Our target was ribosomal protein L11 methyltransferase from Betaproteobacteria, possibly just one domain of it: MDTQLKNGESVLDYGCGSGILTIASLKLGAGSAVGVDIDEQAIRASKDNAEQNNVDAQFFLPDGLPQGQFDVVVANILANPLRMLGEMLAARTKQGGRIVLSGLLDEQIEELSGIYSQWFDLDPAETEEGWARLSGTKR

Our starting binder was a nanobody of 116 residues: EVQLVESGGGLVQAGGSLRLSCAASGSTSSNDFMGWYRQAPGKQRVVVASILAFGLIYYSNSVKGRFTISRDNAKNTVYLQMNSLKPEDTAVYYCWLLNEDFQFYWGQGTQVTVSS

The predicted pose of the binder on its target:
């Protein structure tokens, strides 16, 4: 089951790395997109990439993320942070909004589904080559 | 060093369906973003549909609800199922690929012609 991004929606890319998803979302019609990463060098690279691609994307360290909610939240980070950050990521997702958790191992699906089902109606997990993805809709 | 080969275009009456395919070969990755542009005669290329990371998909407003993009990661092949075709969908459809190094590739295109 794929998560559709619609024109004008706001996107949070948590664990943005080079910023490629944040930047691509804006080029494809997102209304706004924000990237977050704990690595200061990733944030600098993301800003440079956004400037070179002529998009108005914003990138922050976690402590610098401004308040507000998003229509779509993507978190591509390790399982331990996902266990710790569930309530925060849910709070950042608008009611009716979507979350996508990526980079999971197959054996982590049950635990993380149990945690995130507190706030989200989860879709069936999707797996490929030992990696899993969870998605859902914020209640 | 990426090659994209589109297929599946043709002539169809309004209301009909076509399925486009695009096989990617060369220095590709399952993490590459892929999608479709189209270009009508005398007009600029416009984005039609895209598959990004983590199952995220974009559609342009003109095709939403009628077109469905999908991907077979094992074959590194992207598809565009086009239903309820309209004459306005007449264009050359190009497959594109964006890799993690921000390098952009596209193929030679496949013609879709929708008659009324």
């Amino acid at each position: 089951m794929d998560t559709q991004l619609k024109n004008g929606e706001s996107v949070l890319d948590y664990g943005c790395g080079s910023g490629i998803l944040t930047i691509a979302s804006l080029k494809l019609g997102a209304g706004s997109a924000v990237g977050v990463d704990i690595d200061e060098q990733a944030i600098r690279a993301s800003k440079d990439n956004a400037e070179q691609n002529n998009v108005d994307a914003q990138f922050f360290l976690p402590d610098g993320l401004p308040q507000g909610q998003f229509d779509v939240v993507v978190a591509n980070i390790l399982a331990n942070p996902l266990r710790m950050l569930g309530e925060m990521l849910a709070a950042r997702t608008k009611q009716g909004g979507r979350i996508v958790l990526s980079g999971l191992l197959d054996e982590q699906i049950e635990e993380l589904s149990g945690i995130y089902s507190q706030w989200f109606d989860l879709d069936p997990a999707e797996t490929e080559e030992g990696w899993a993805r969870l998605s859902g809709t914020k209640r | 060093e990426v090659q994209l080969v589109e297929s599946g275009g043709g002539l169809v009456q309004a209301g009909g369906s076509l399925r486009l395919s695009c096989a990617a070969s060369g220095s590709t990755s399952s993490n590459d973003f892929m999608g479709w542009y189209r270009q009508a005669p005398g007009k600029q290329r416009v984005v039609v549909a895209s598959i990004l990371a983590f199952g995220l998909i974009y559609y342009s407003n003109s095709v939403k609800g009628r077109f469905t993009i999908s991907r077979d990661n094992a074959k590194n092949t992207v598809y565009l199922q086009m239903n309820s075709l309209k004459p306005e969908d007449t264009a050359v459809y190009y497959c594109w690929l964006l890799n993690e190094d921000f390098q952009f590739y596209w193929g030679q295109g496949t013609q879709v012609t929708v008659s009324s």

Let's begin with the site, numbering each chain sequentially rather than by an antibody scheme. The target offered a hydrophobic helix face, made of Ile20, Leu21, Ile23, Ala24 and Leu28, which all three of the binder's CDR loops touched. CDR2 also reached target Val74 on a nearby strand and paired its backbone with target Thr3 and Leu5. All the structures and binding effects I'll describe were computed, not measured.

## Design 1: L52I, I57T

Checked in silico, L52I with I57T looked like a large downgrade. Binder Leu52 had rested on target Leu21 and Leu28, while binder Ile57 had hydrogen-bonded to the target backbone. The variant could not be placed reliably, so we can't blame either mutation alone.

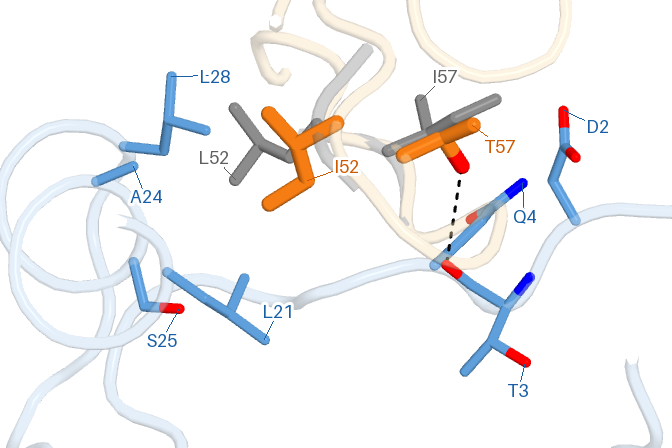
L52I and I57T near target Thr3, Leu21 and Leu28, with old side chains gray, new ones orange and target residues blue. Dashes in these pictures mark polar contacts in a single prediction; a bond that most other predictions lack is treated as absent in the text.

## Design 2: T28I, A53G, I57T, D101G

With T28I, A53G, I57T and D101G in place, the binder was predicted to underperform the starting design. Its Thr57 kept isoleucine's contacts, and its positions 28 and 101 stayed off the target. Binder position 53 stopped grazing target Leu21, and binder Asn73 lost a hydrogen bond to target Glu128. Perhaps the new glycines made the loops too flexible.

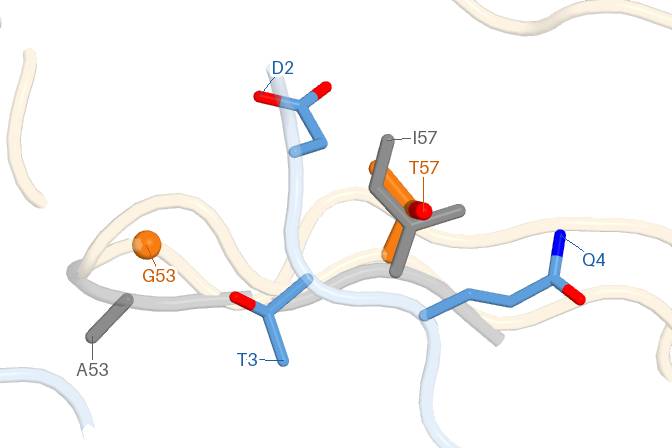
I57T and A53G, with target Asp2, Thr3 and Gln4.

## Design 3: A53N, G55E

Relative to the start, A53N with G55E was predicted to bind far worse. Binder Ala53 had brushed target Leu21, and binder Gly55 had bonded to target Thr3's backbone. No dependable pose remained, so repulsion between the new glutamate and target Asp2 is only a guess.

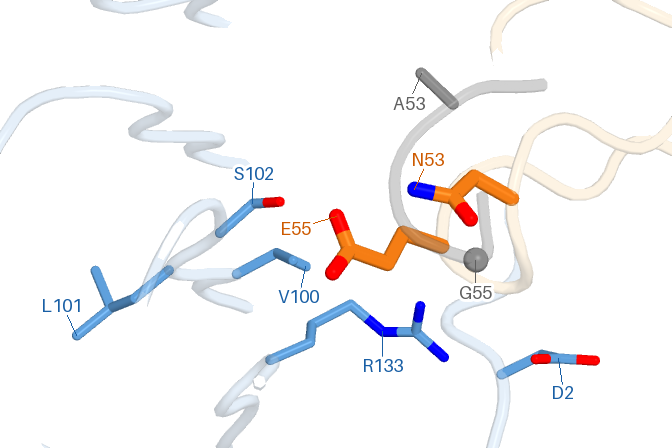
G55E and A53N laid onto the earlier design's pose, with target Asp2, Val100, Ser102 and Arg133.

## Design 4: F33W, Y58N, N99I, F102L

With F33W, Y58N, N99I and F102L engineered in, the nanobody was modelled as a much looser partner. Every replaced residue had touched the target helix, Tyr58 at its Leu28 and the others around its Ile20. Reshaping so much together may have spoiled the fit, but the pose was too uncertain to say.

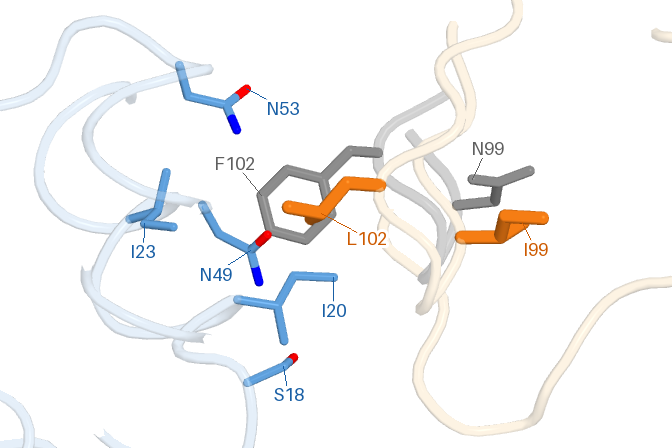
F102L and N99I, with target Ile20, Ile23, Asn49 and Asn53.

## Design 5: G55Y

The G55Y variant's computed affinity was lower than the starting design's. Binder Gly55 had paired with target Thr3, whereas tyrosine left no trustworthy placement. A bulky ring may have been hard to accommodate without rearranging the loop.

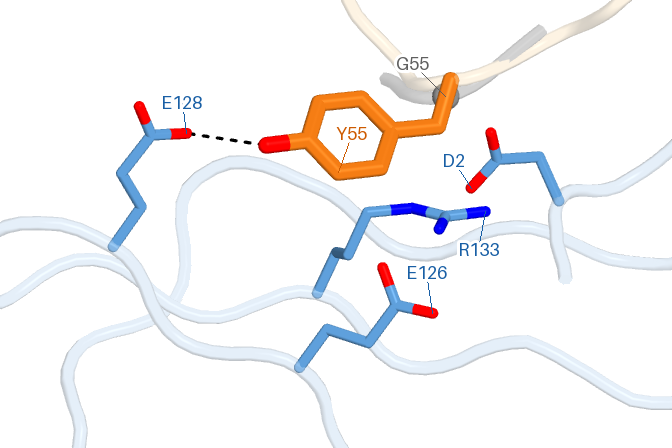
G55Y, with target Asp2, Glu126, Glu128 and Arg133.

## Design 6: L98A

Introducing L98A left predicted affinity about the same. Binder Leu98 had leaned on target Ile20, and alanine no longer reached it, suggesting that this contact contributed little here. The starting design remained the best so far.

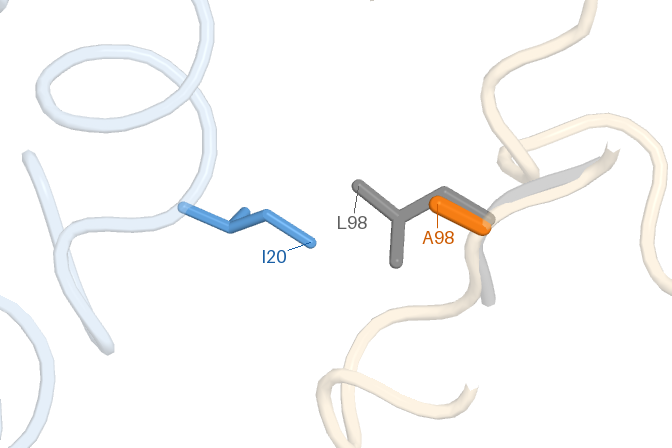
L98A beside target Ile20.

## Design 7: F104E

In silico, F104E looked like a large upgrade, and it was carried forward. Neither side chain steadily touched the target. Elsewhere, binder Phe102 gained contact with target Ser18, and binder Asn73 lost its bond to target Glu128. Those shifts hardly explain so large a gain; glutamate may have favored a better CDR3 shape.

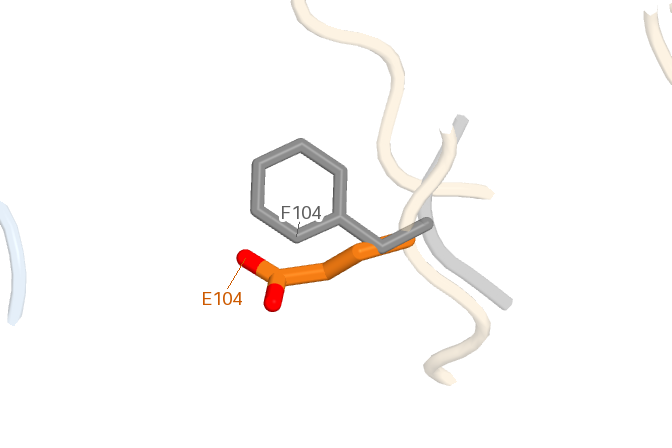
F104E, with no target residue close enough to draw.

## Design 8: I57T, Y58M

With I57T and Y58M in place, the binder was predicted to outperform the best design so far, and both were kept. Its Thr57 preserved isoleucine's contacts. Its Tyr58 had packed against and hydrogen-bonded to target Asn7 and Leu28; methionine instead settled among target Leu5, Leu28 and Gly29. Binder Trp96 also reached that Leu28. A flexible, nonpolar chain plausibly suited this patch, although Y58M was never tested alone.

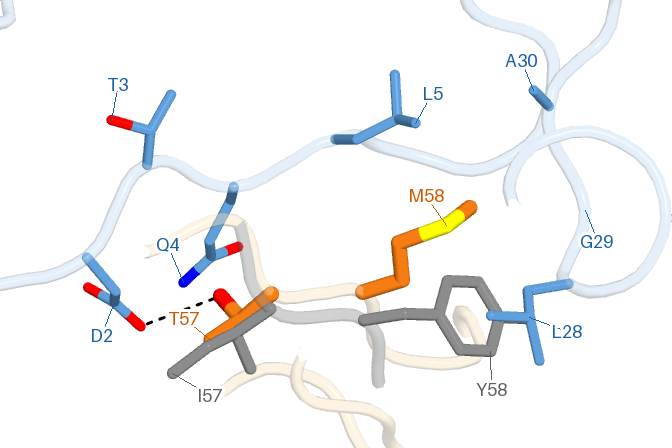
Y58M and I57T, with target Thr3, Leu5, Leu28 and Gly29.

## Design 9: N31S, F33S, A53P, T57V

Relative to the best design so far, the combination of N31S, F33S, A53P and T57V was predicted to bind better, and all four were kept. Binder Phe33 had covered target Ile20, Leu21 and Ala24, while serine only skimmed Ala24. But binder Leu52 and Leu98 now both reached that alanine, so removing the ring may have let the helix sit closer.

Binder Pro53 grazed target Leu21, binder Val57 added target Gln4, and binder position 31 stayed out of contact. No single mutation can claim the gain.

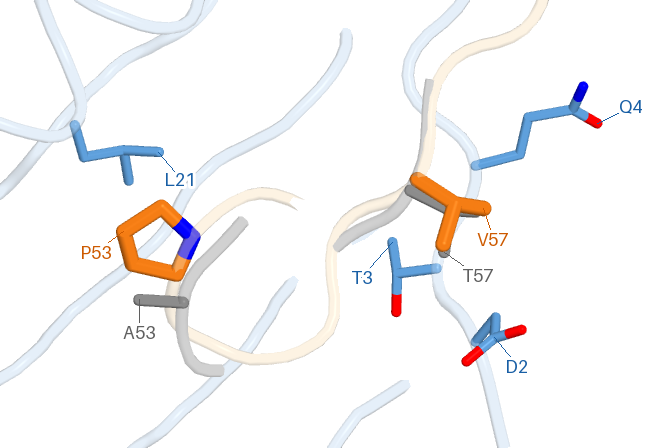
T57V and A53P, with target Asp2, Thr3, Gln4 and Leu21.

## Design 10: G55S

Engineering in G55S gave the target an essentially unchanged partner in the prediction, so glycine stayed. Serine preserved the backbone bond to target Thr3 and touched target Arg133, which also gained a backbone hydrogen bond with binder Phe54. The extra contacts brought no evident benefit.

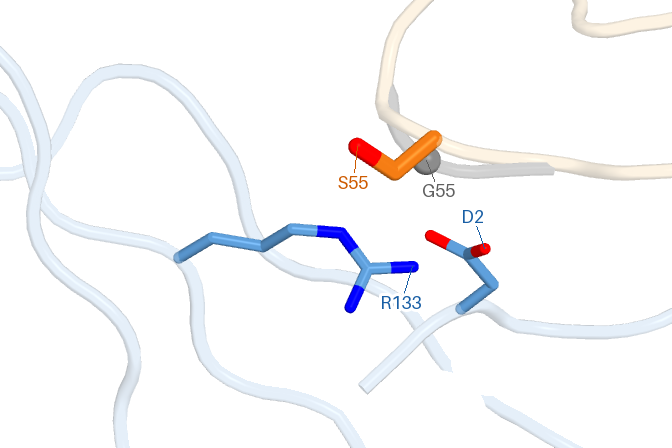
G55S, with target Asp2 and Arg133.

## Design 11: F54Y, G55R

For F54Y with G55R, computed affinity roughly matched the best design so far, and neither was kept. Binder Tyr54 retained phenylalanine's packing and added a hydrogen bond to target Asn76. Binder Arg55 kept the backbone pairing and formed salt bridges with target Asp2 and Glu126, but sat near target Arg133. That like charge, and the cost of shedding water, may have cancelled the attraction.

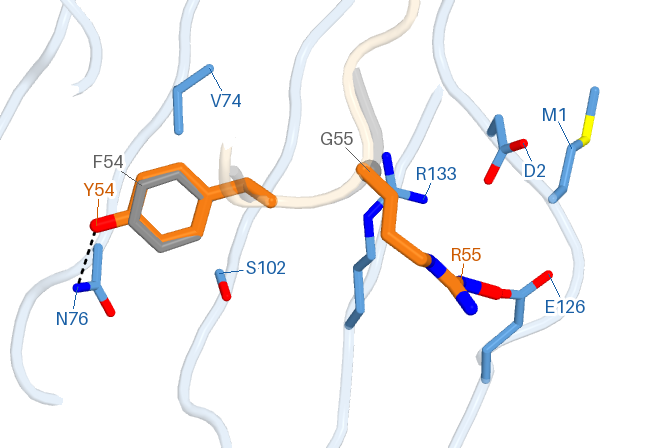
F54Y and G55R, with target Asp2, Asn76, Glu126 and Arg133.

## Design 12: P53I, F54Q, G55Y, V57M

Introducing P53I, F54Q, G55Y and V57M sharply lowered predicted affinity. Binder Phe54 had nestled among target Leu21, Val74, Asn76 and Ser102, and glutamine held none of them. Binder Tyr55 took over part of that surface but lost the bond to target Thr3. Binder Ile53 pressed on target Leu21, while binder Met57 let go of target Gln4. Losing the ring at 54 and the pairing at 55 is a plausible, unproven explanation.

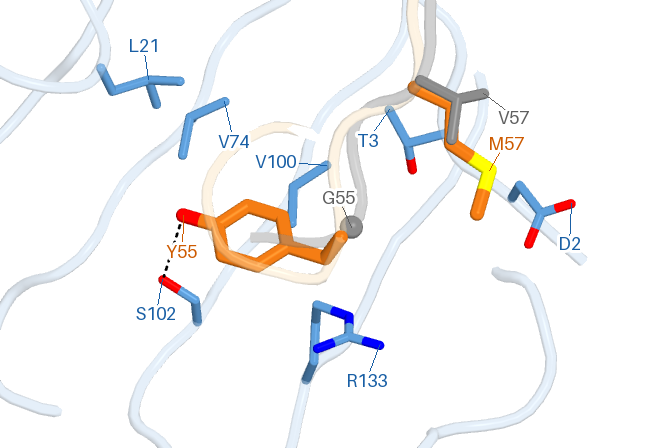
G55Y and V57M, with target Asp2, Thr3, Val74 and Ser102.

## Design 13: S50I, F54Y, G55L, Y59S

Checked in silico, S50I, F54Y, G55L and Y59S together looked like a major downgrade. Binder Ile50 still met target Leu28, and binder Tyr54 and Leu55 kept their predecessors' contacts. However, binder position 59 lost its backbone hydrogen bond to target Asn7, and CDR3 lost some packing at target Ser18 and Ile20. The binder may have shifted, though these changes don't fully explain the drop.

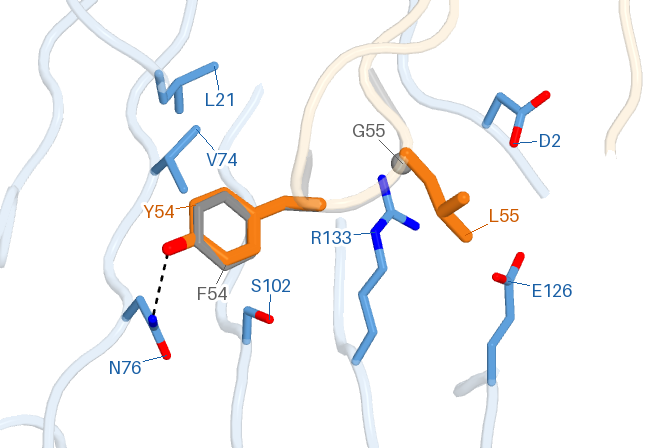
F54Y and G55L, with target Leu21, Val74, Asn76 and Arg133.

## Design 14: M58R

With M58R in place, the binder was predicted to underperform the best design so far. Arginine kept methionine's packing partners, adding a salt bridge to target Glu9 and hydrogen bonds to the backbone of target Lys6 and Leu28. Presumably those bonds didn't repay the cost of putting a charge against leucines.

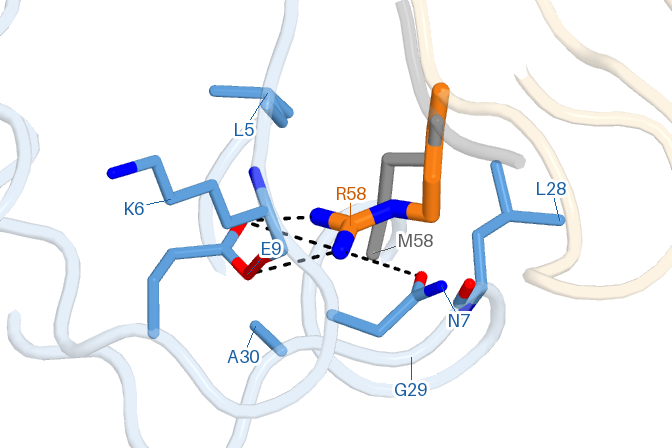
M58R, with target Leu5, Lys6, Glu9 and Leu28.

## Design 15: V57I, F102M

Relative to the best design so far, V57I with F102M was predicted to bind worse. Binder Ile57 kept the backbone pairing but lost target Gln4. Binder Met102 still touched target Ile20 and Ile23, but lost target Asn53, which the broader ring had reached. Either loss could have mattered.

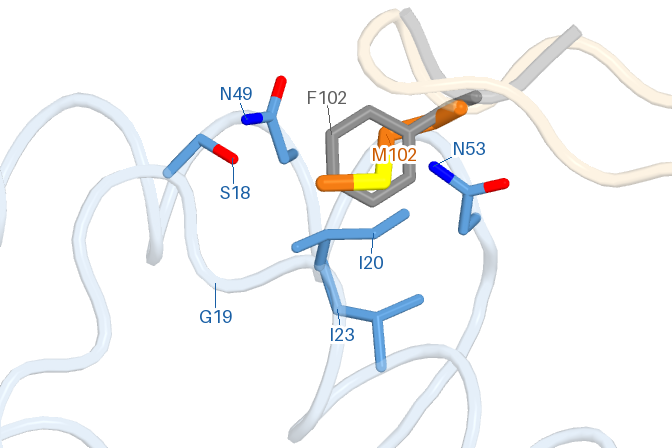
F102M, with target Ile20, Ile23, Asn49 and Asn53.

## What the target wanted

The best overall was design 9, carrying N31S, F33S, A53P, I57V, Y58M and F104E. It had a confidently modelled interface and was predicted to bind far better than the start.

Here is its sequence: EVQLVESGGGLVQAGGSLRLSCAASGSTSSSDSMGWYRQAPGKQRVVVASILPFGLVMYSNSVKGRFTISRDNAKNTVYLQMNSLKPEDTAVYYCWLLNEDFQEYWGQGTQVTVSS

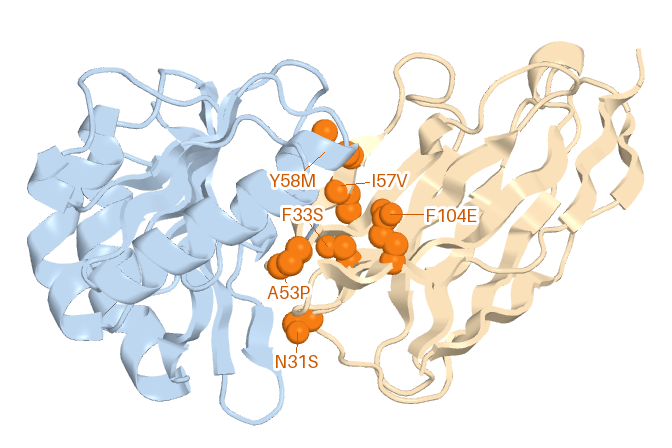
The whole final complex, with the target pale blue, the binder pale orange and side chains that differ from the start as orange spheres.

So what did the predictions favor? First, nonpolar cover for the target helix. Binder Leu52 lay along it, binder Tyr37 and Trp96 met target Leu28, and binder Phe102 spanned target Ile20, Ile23, Asn49 and Asn53. At binder position 58, methionine was preferred to charged arginine.

Second, they favored an aromatic ring at binder position 54, against target Leu21 and Val74, with backbone pairing from binder positions 55 and 57 to target Thr3 and Leu5. Glycine sufficed at 55, where serine was tolerated, and compact valine served at 57.

Third, they favored glutamate over phenylalanine at binder position 104, despite its lack of steady contact. The binder's small Ser33 and rigid Pro53 were supported only as part of a group.

The predictions discouraged tyrosine at binder position 55, and combinations that replaced the binder's Leu52 or removed its rings at 54 or 102. Nor did they reward added salt bridges at 55 or 58: on this target, close packing and an intact backbone pairing seemed to count for more.